Q: What is the target?

A: A WXG100 family type VII secretion target from Nocardia. The site is a long, mostly helical surface mixing hydrophobic and polar side chains. All structures and binding effects here are computed, not measured.

Q: Take this target sequence: MSEQLYNPTFINPLISSLRDEVTKLNTVAGEMEHGYSEMQAAWIDPNSGQTSESFTGFNTVYQVWKTDFSDTAAQLSDLATKVETALQNATSTDQKVGDWFIQ

And this 92-residue starting minibinder: SRLSRDAIEILDEIRRPARPALDSIERHLDVFEDALEELLEDDDDDDDDDDGPDIAEALRDVRPIKKKVKPLAEASEEQFTRLRKFADEDDD

Structure prediction before any mutation:
């Protein structure tokens, strides 16, 4: 009867789900960029060249939000990789540690 | 104005998928954190230099990410609210 410190059956689906969510976030980010570009084009009056102060304030907030969104997606992807690597390392070490304890 | 209405519709089309995706990620991170904590408790038989537990390091990464996700979802709602107020002022 082998004892396992880890059960990849529980964790691997979570890693896959997390990577799927990162893909969804990146798709949303692309849709947001496209929609933002359309809004910007619709709100710059070519006759006056003016945008409203409200849009300028919104644009400032949007750019910060976009950067945070991209950073969060990257951090989640990195997290998924870190956990995957940790499980691989633990699985490989498990047999060696078990043998040493017997001695 | 028609442009203001079109802009609100475009922003709403962006906002609608963003908020559920961020909420889903927050829920997945909660499950992830719980699973990693269980793995770490099972490893606590060795109390020394297994620094290597990339598991413990991963746990430290999960918590700051969780703290970023909820405000990020709320910020997108704030952007929509600001544009909505702008459109309402134009309609009067």
């Amino acid at each position: 009867m082998s004892e396992q410190l880890y059960n990849p059956t529980f964790i691997n689906p979570l890693i896959s789900s997390l990577r799927d969510e990162v893909t969804k976030l990146n798709t949303v980010a692309g849709e947001m960029e496209h929609g933002y570009s359309e809004m910007q084009a619709a709100w710059i009056d070519p006759n006056s060249g003016q945008t409203s102060e409200s849009f300028t304030g919104f644009n400032t907030v949007y750019q910060v939000w976009k950067t945070d969104f991209s950073d969060t997606a990257a951090q989640l992807s990195d997290l998924a990789t870190k956990v995957e690597t940790a499980l691989q390392n633990a699985t490989s070490t498990d047999q060696k540690v078990g043998d040493w304890f017997i001695q | 104005s028609r442009l203001s209405r079109d802009a609100i519709e475009i922003l709403d089309e962006i906002r609608r998928p963003a908020r559920p995706a961020l909420d889903s990620i927050e829920r997945h991170l909660d499950v992830f954190e719980d699973a990693l904590e269980e793995l770490l408790e099972d490893d606590d038989d060795d109390d020394d230099d297994d620094d290597g537990p990339d598991i413990a390091e991963a746990l430290r990464d999960v918590r700051p990410i969780k703290k970023k996700v909820k405000p990020l979802a709320e910020a997108s709602e704030e952007q929509f609210t600001r544009l909505r107020k702008f459109a309402d002022e134009d309609d009067d």

How do they fit together?

A: The prediction finds no reliable placement for the binder. Each mutant is compared with the working design, the best so far.

Q: What do the binder swaps D43N and L72A do?

A: The mutant ranks lower. It removes a charge from the first helix and trims a hydrophobic side chain on the second, but neither version docks convincingly, so contacts cannot explain the drop.

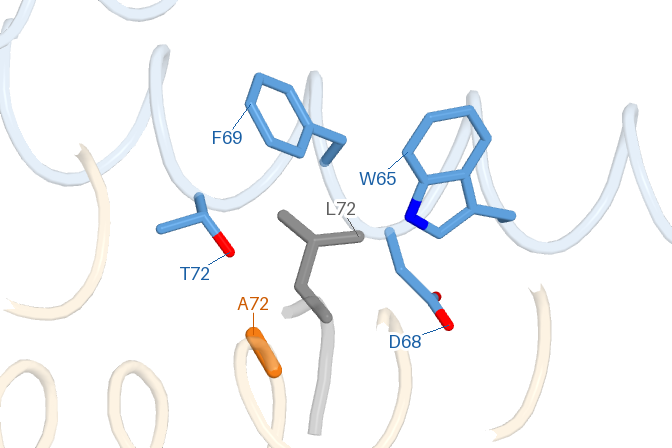
L72A near target Trp65, Asp68, Phe69 and Thr72, with old side chains gray, new ones orange and target residues blue. Here and below, any dashes link polar atoms that lie close in one sampled model; only those that persist from model to model count as bonds in the text.

Q: And L22G with D54I?

A: This is inferior by the score, again without a dependable pose. Glycine may loosen the first helix, but the loop swap at 54 could also be responsible.

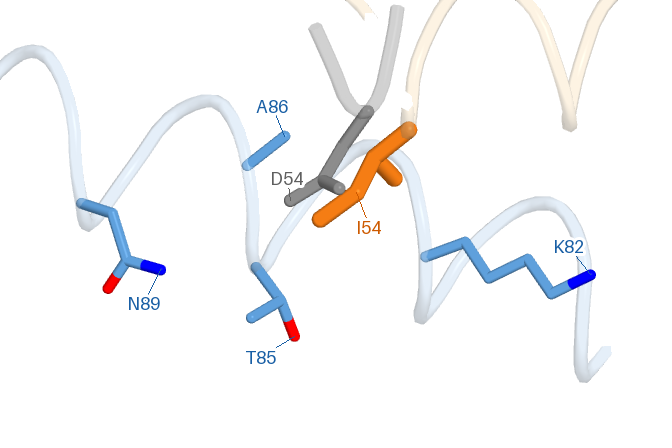
D54I near target Lys82, Thr85, Ala86 and Asn89.

Q: What about F32L and A35G?

A: The modelled interaction gets much stronger, and this becomes the working design. A credible pose emerges, with binder Leu32 against target Ile15 and Val83, and binder Gly35 grazing target Tyr6 and Ile11. Smaller side chains may let the first helix settle closer, though neither swap is isolated.

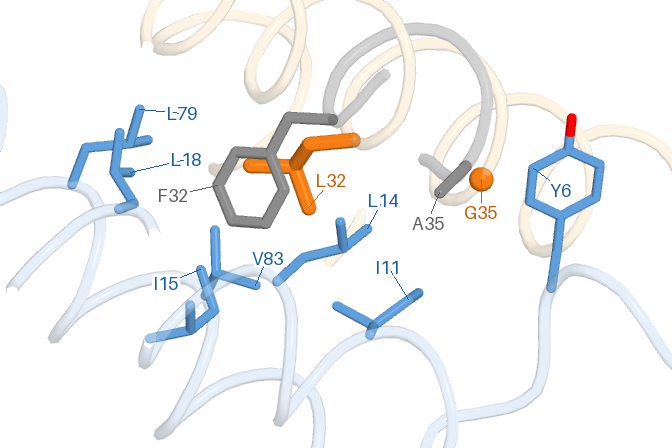
F32L and A35G near target Tyr6, Ile11, Ile15 and Val83.

Q: Next, A18M with D90L?

A: It ranks about level and is not kept. Binder Met18 adds target Phe69 to alanine's contact with Val28, while binder Leu90 still touches target Trp43 but loses aspartate's hydrogen bond to it. The effects may cancel.

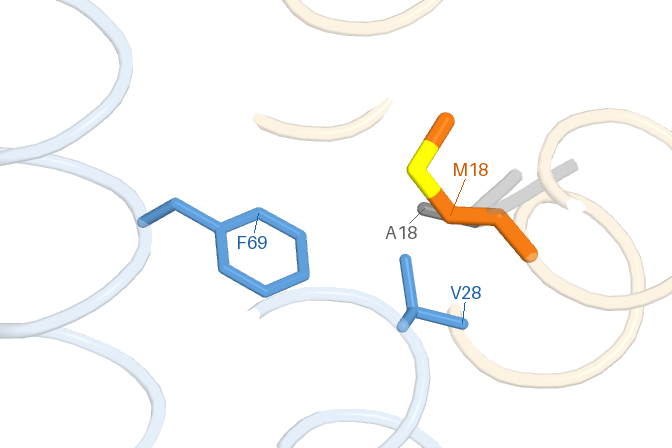
A18M near target Val28 and Phe69.

Q: S24Q and V62I?

A: The pair is predicted to diminish binding. Binder Gln24 loses serine's hydrogen bond to target Glu21, a possible cause. Binder Ile62 meets target Leu79 as valine does, while binder Leu32 slips off target Ile15.

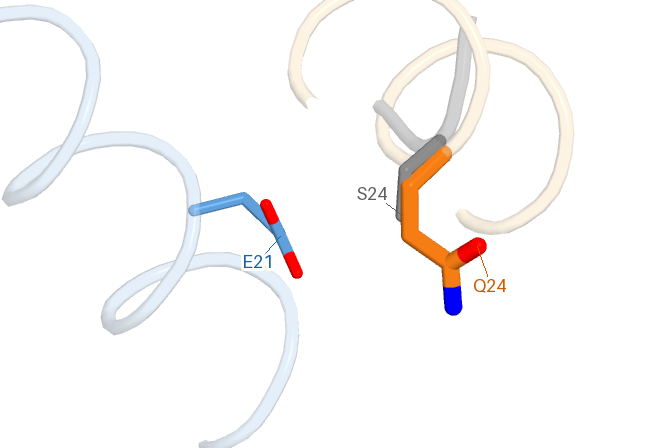
S24Q near target Glu21.

Q: How do S1A, L32Y and D34Y fare?

A: They rank far lower. The pose becomes unreliable, taking with it binder Leu32's hydrophobic contacts and Asp34's contact with target Tyr6; binder Ser1 has no steady partner to lose. Tyrosine at 32 may be too bulky, like the original phenylalanine.

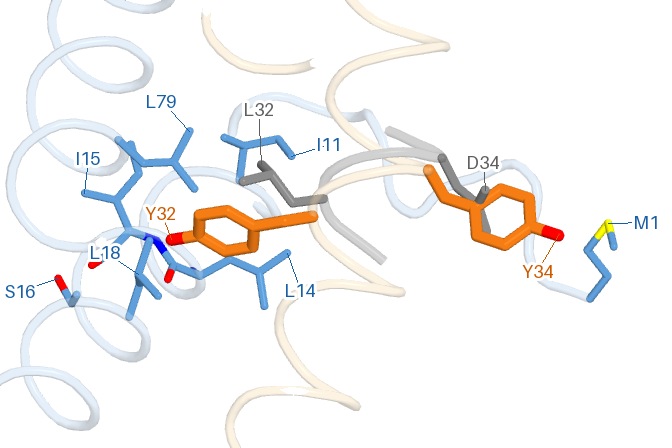
L32Y and D34Y near target Ile11, Leu14, Ile15 and Leu18.

Q: And L11Y with L32A?

A: These are predicted to destabilize the complex severely, again leaving no trustworthy pose. Alanine may underfill the space at binder position 32, or tyrosine may crowd the spot where binder Leu11 meets target Met32.

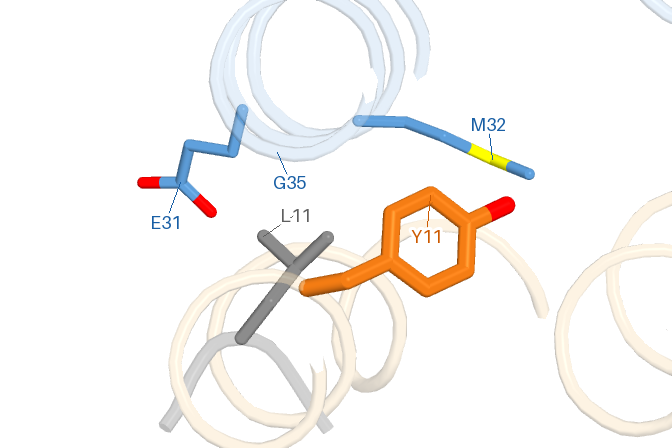
L11Y, laid onto the earlier design's pose, near target Glu31, Met32 and Gly35.

Q: What of I14Q and L83M?

A: They are predicted to boost binding greatly, and both carry forward. Binder Gln14 brushes target Val28, Glu31, Met32 and Gly35, where isoleucine has no steady contact. Binder position 83 trades target Met32 for Val61 and Tyr62, keeping Phe58; flexible methionine may suit this aromatic patch. Binder Leu11 also gains target Gly35, Met39 and Phe58, so the credit cannot be divided.

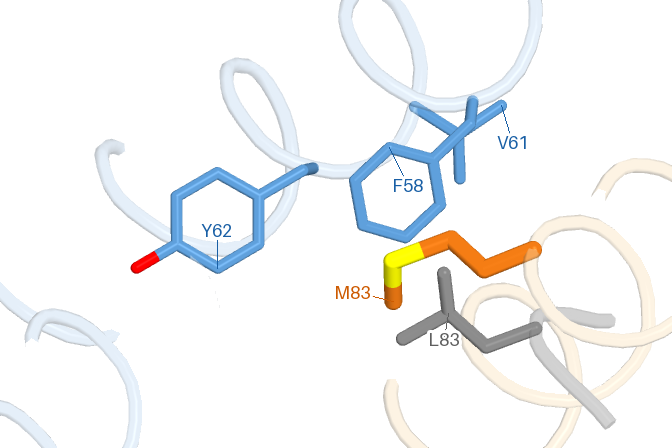
L83M near target Phe58, Val61 and Tyr62, with the old binder laid onto the new pose.

Q: E38V, F86Q and E89H?

A: The modelled interaction gets far weaker. Binder Phe86 lies across target Ser54, Gly57 and Phe58; glutamine gains a backbone-mediated hydrogen bond to Ser54 but loses Phe58. Losing the ring is the likeliest cause, since binder positions 38 and 89 only skim the target before and after.

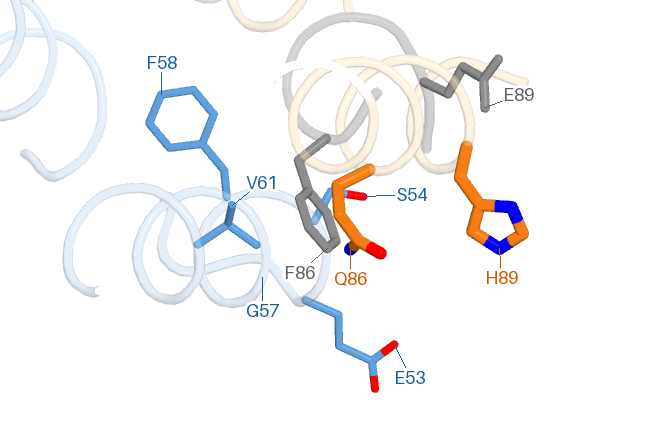
F86Q and E89H near target Ser54, Gly57 and Phe58.

Q: How about V62L, R82E and A87V?

A: This mutant is superior by the score and becomes the working design. Binder Val87 nestles against target Met39 and Trp43, whereas alanine only grazes Trp43. Binder positions 62 and 82 keep their target partners, Leu79 and Val61. Hydrogen bonds also appear from binder Gln14 to target Gly35's backbone and from binder Asp90 to target Ser54. Fuller packing plausibly helps, though three swaps share the result.

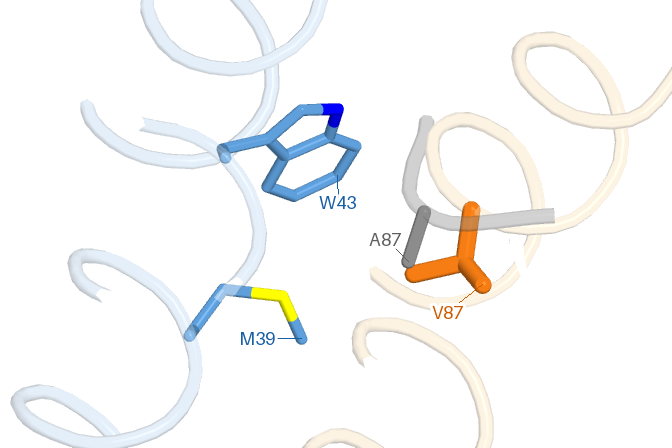
A87V near target Met39 and Trp43.

Q: I25V with I65L?

A: The rank hardly moves, so neither stays. Binder Val25 keeps target Leu18, Glu21 and Leu76 but loses Val22 and Leu25, the latter now met by binder Ala21. Binder Leu65 covers target Gln75, Leu76 and Leu79, just as isoleucine does.

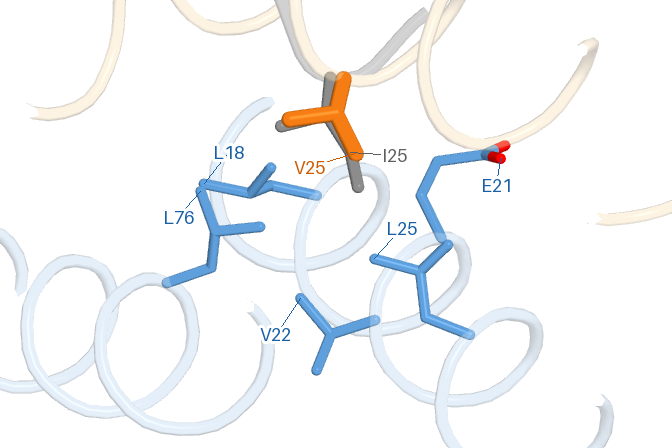
I25V near target Leu18, Glu21, Val22, Leu25 and Leu76.

Q: D42E and A58V?

A: Predicted binding is essentially unchanged, and the working design stands. Binder position 42 has no steady partner either way. Binder Val58 adds target Lys82 to alanine's contact with Val83, without evident benefit.

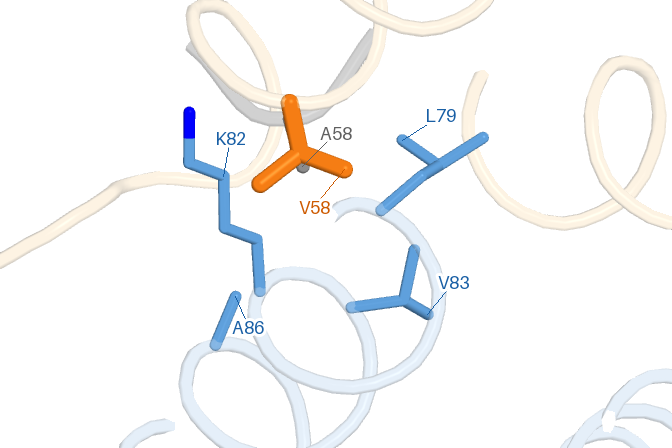
A58V near target Lys82 and Val83.

Q: And I10F with I25V?

A: It is comparable by the score and is set aside. Binder position 10 moves from target Glu38 to His34 and Gly35, and binder Val25 sheds the same contacts as before. Binder Gln14 loses its hydrogen bonds to the backbone of target Glu31 and Gly35, so these appear dispensable.

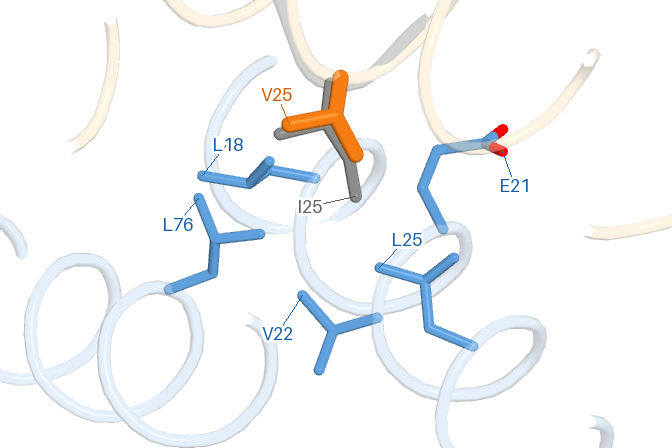
I25V near target Leu18, Val22 and Leu25.

Q: What happens with L36V and L62V?

A: The pair is predicted to destabilize the complex. Binder Val36 loses leucine's contact with target Val83 and only brushes Leu5, while binder Val62 still meets target Leu79. Shortening both side chains probably loosens the hydrophobic packing.

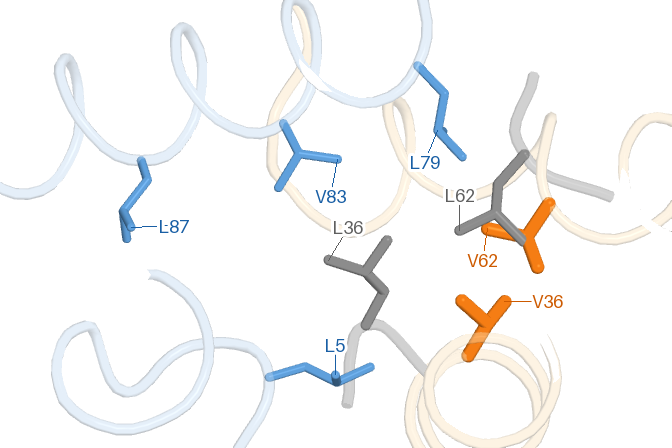
L62V and L36V near target Leu5, Leu79, Val83 and Leu87.

Q: A21E and A58R?

A: The mutant ranks much lower. Binder Glu21 keeps alanine's contact with target Lys24 but sits near the target's own Glu21, suggesting repulsion. Binder Arg58 spreads beyond target Val83 to Lys82 and Ala86, bringing bulk and positive charge beside a lysine. Either could hurt.

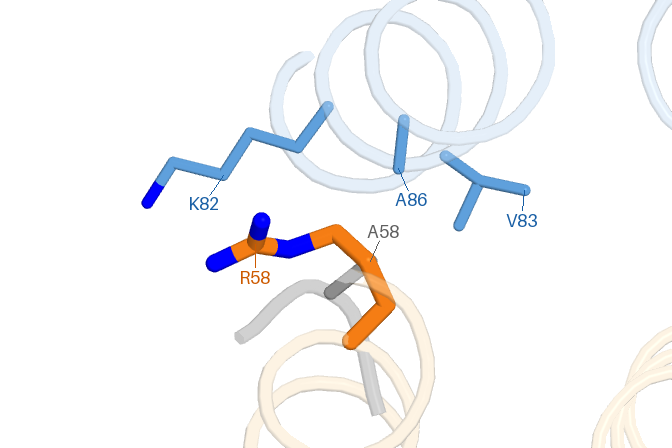
A58R near target Lys82, Val83 and Ala86.

Q: What about A7N, D42E and D54E?

A: The modelled interaction stays about as strong, and the swaps are dropped. Binder Glu54 hydrogen-bonds to target Asn89 and rests on Ala86, which aspartate only grazes. Binder Asn7 keeps target Met39 but loses Glu38, binder Val87 loses target Met39, and binder position 42 remains unengaged. Gains and losses may balance.

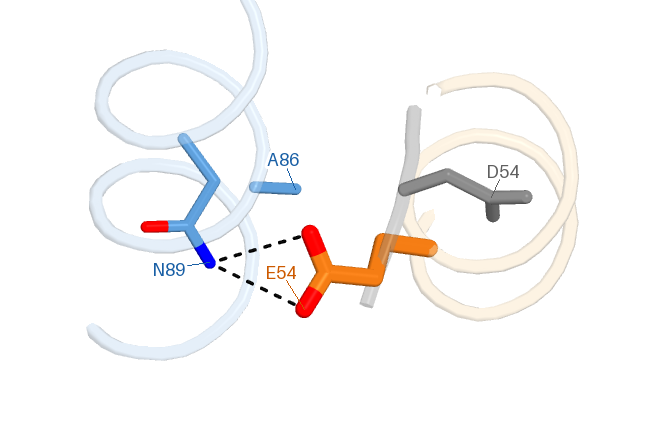
D54E near target Ala86 and Asn89.

Q: Which design is best overall?

A: The one carrying I14Q, F32L, A35G, V62L, R82E, L83M and A87V. It ranks far higher than the start and has a confidently predicted interface.

Its sequence is: SRLSRDAIEILDEQRRPARPALDSIERHLDVLEDGLEELLEDDDDDDDDDDGPDIAEALRDLRPIKKKVKPLAEASEEQFTEMRKFVDEDDD

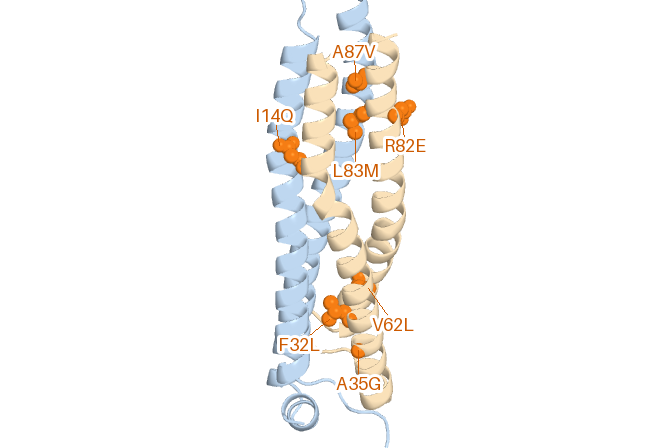
The final complex, with the target pale blue, the binder pale orange and side chains that differ from the start as orange spheres.

Q: What does this target want from a binder?

A: The predictions favor two helices with well-fitted hydrophobic faces, though grouped swaps leave individual contributions uncertain. At one end, they favor binder Leu32, Leu36 and Leu62 against target Leu14, Val83 and Leu79, with Gly35 nearby in the binder. Midway, binder positions 25 and 65 take branched aliphatic side chains around target Leu76. At the other end, binder Leu11, Met83 and an aromatic Phe86 surround target Phe58, while binder Val87 meets target Met39 and Trp43.

Polar contacts accompany this packing: binder Gln14 with the target backbone, binder Asp61 with target Lys82, and binder Asp90 with target Trp43 and Ser54. The predictions argue against aromatic residues or alanine at binder position 32, losing the ring at 86, shortening 36 and 62 together, and placing like charges beside target Glu21 and Lys82.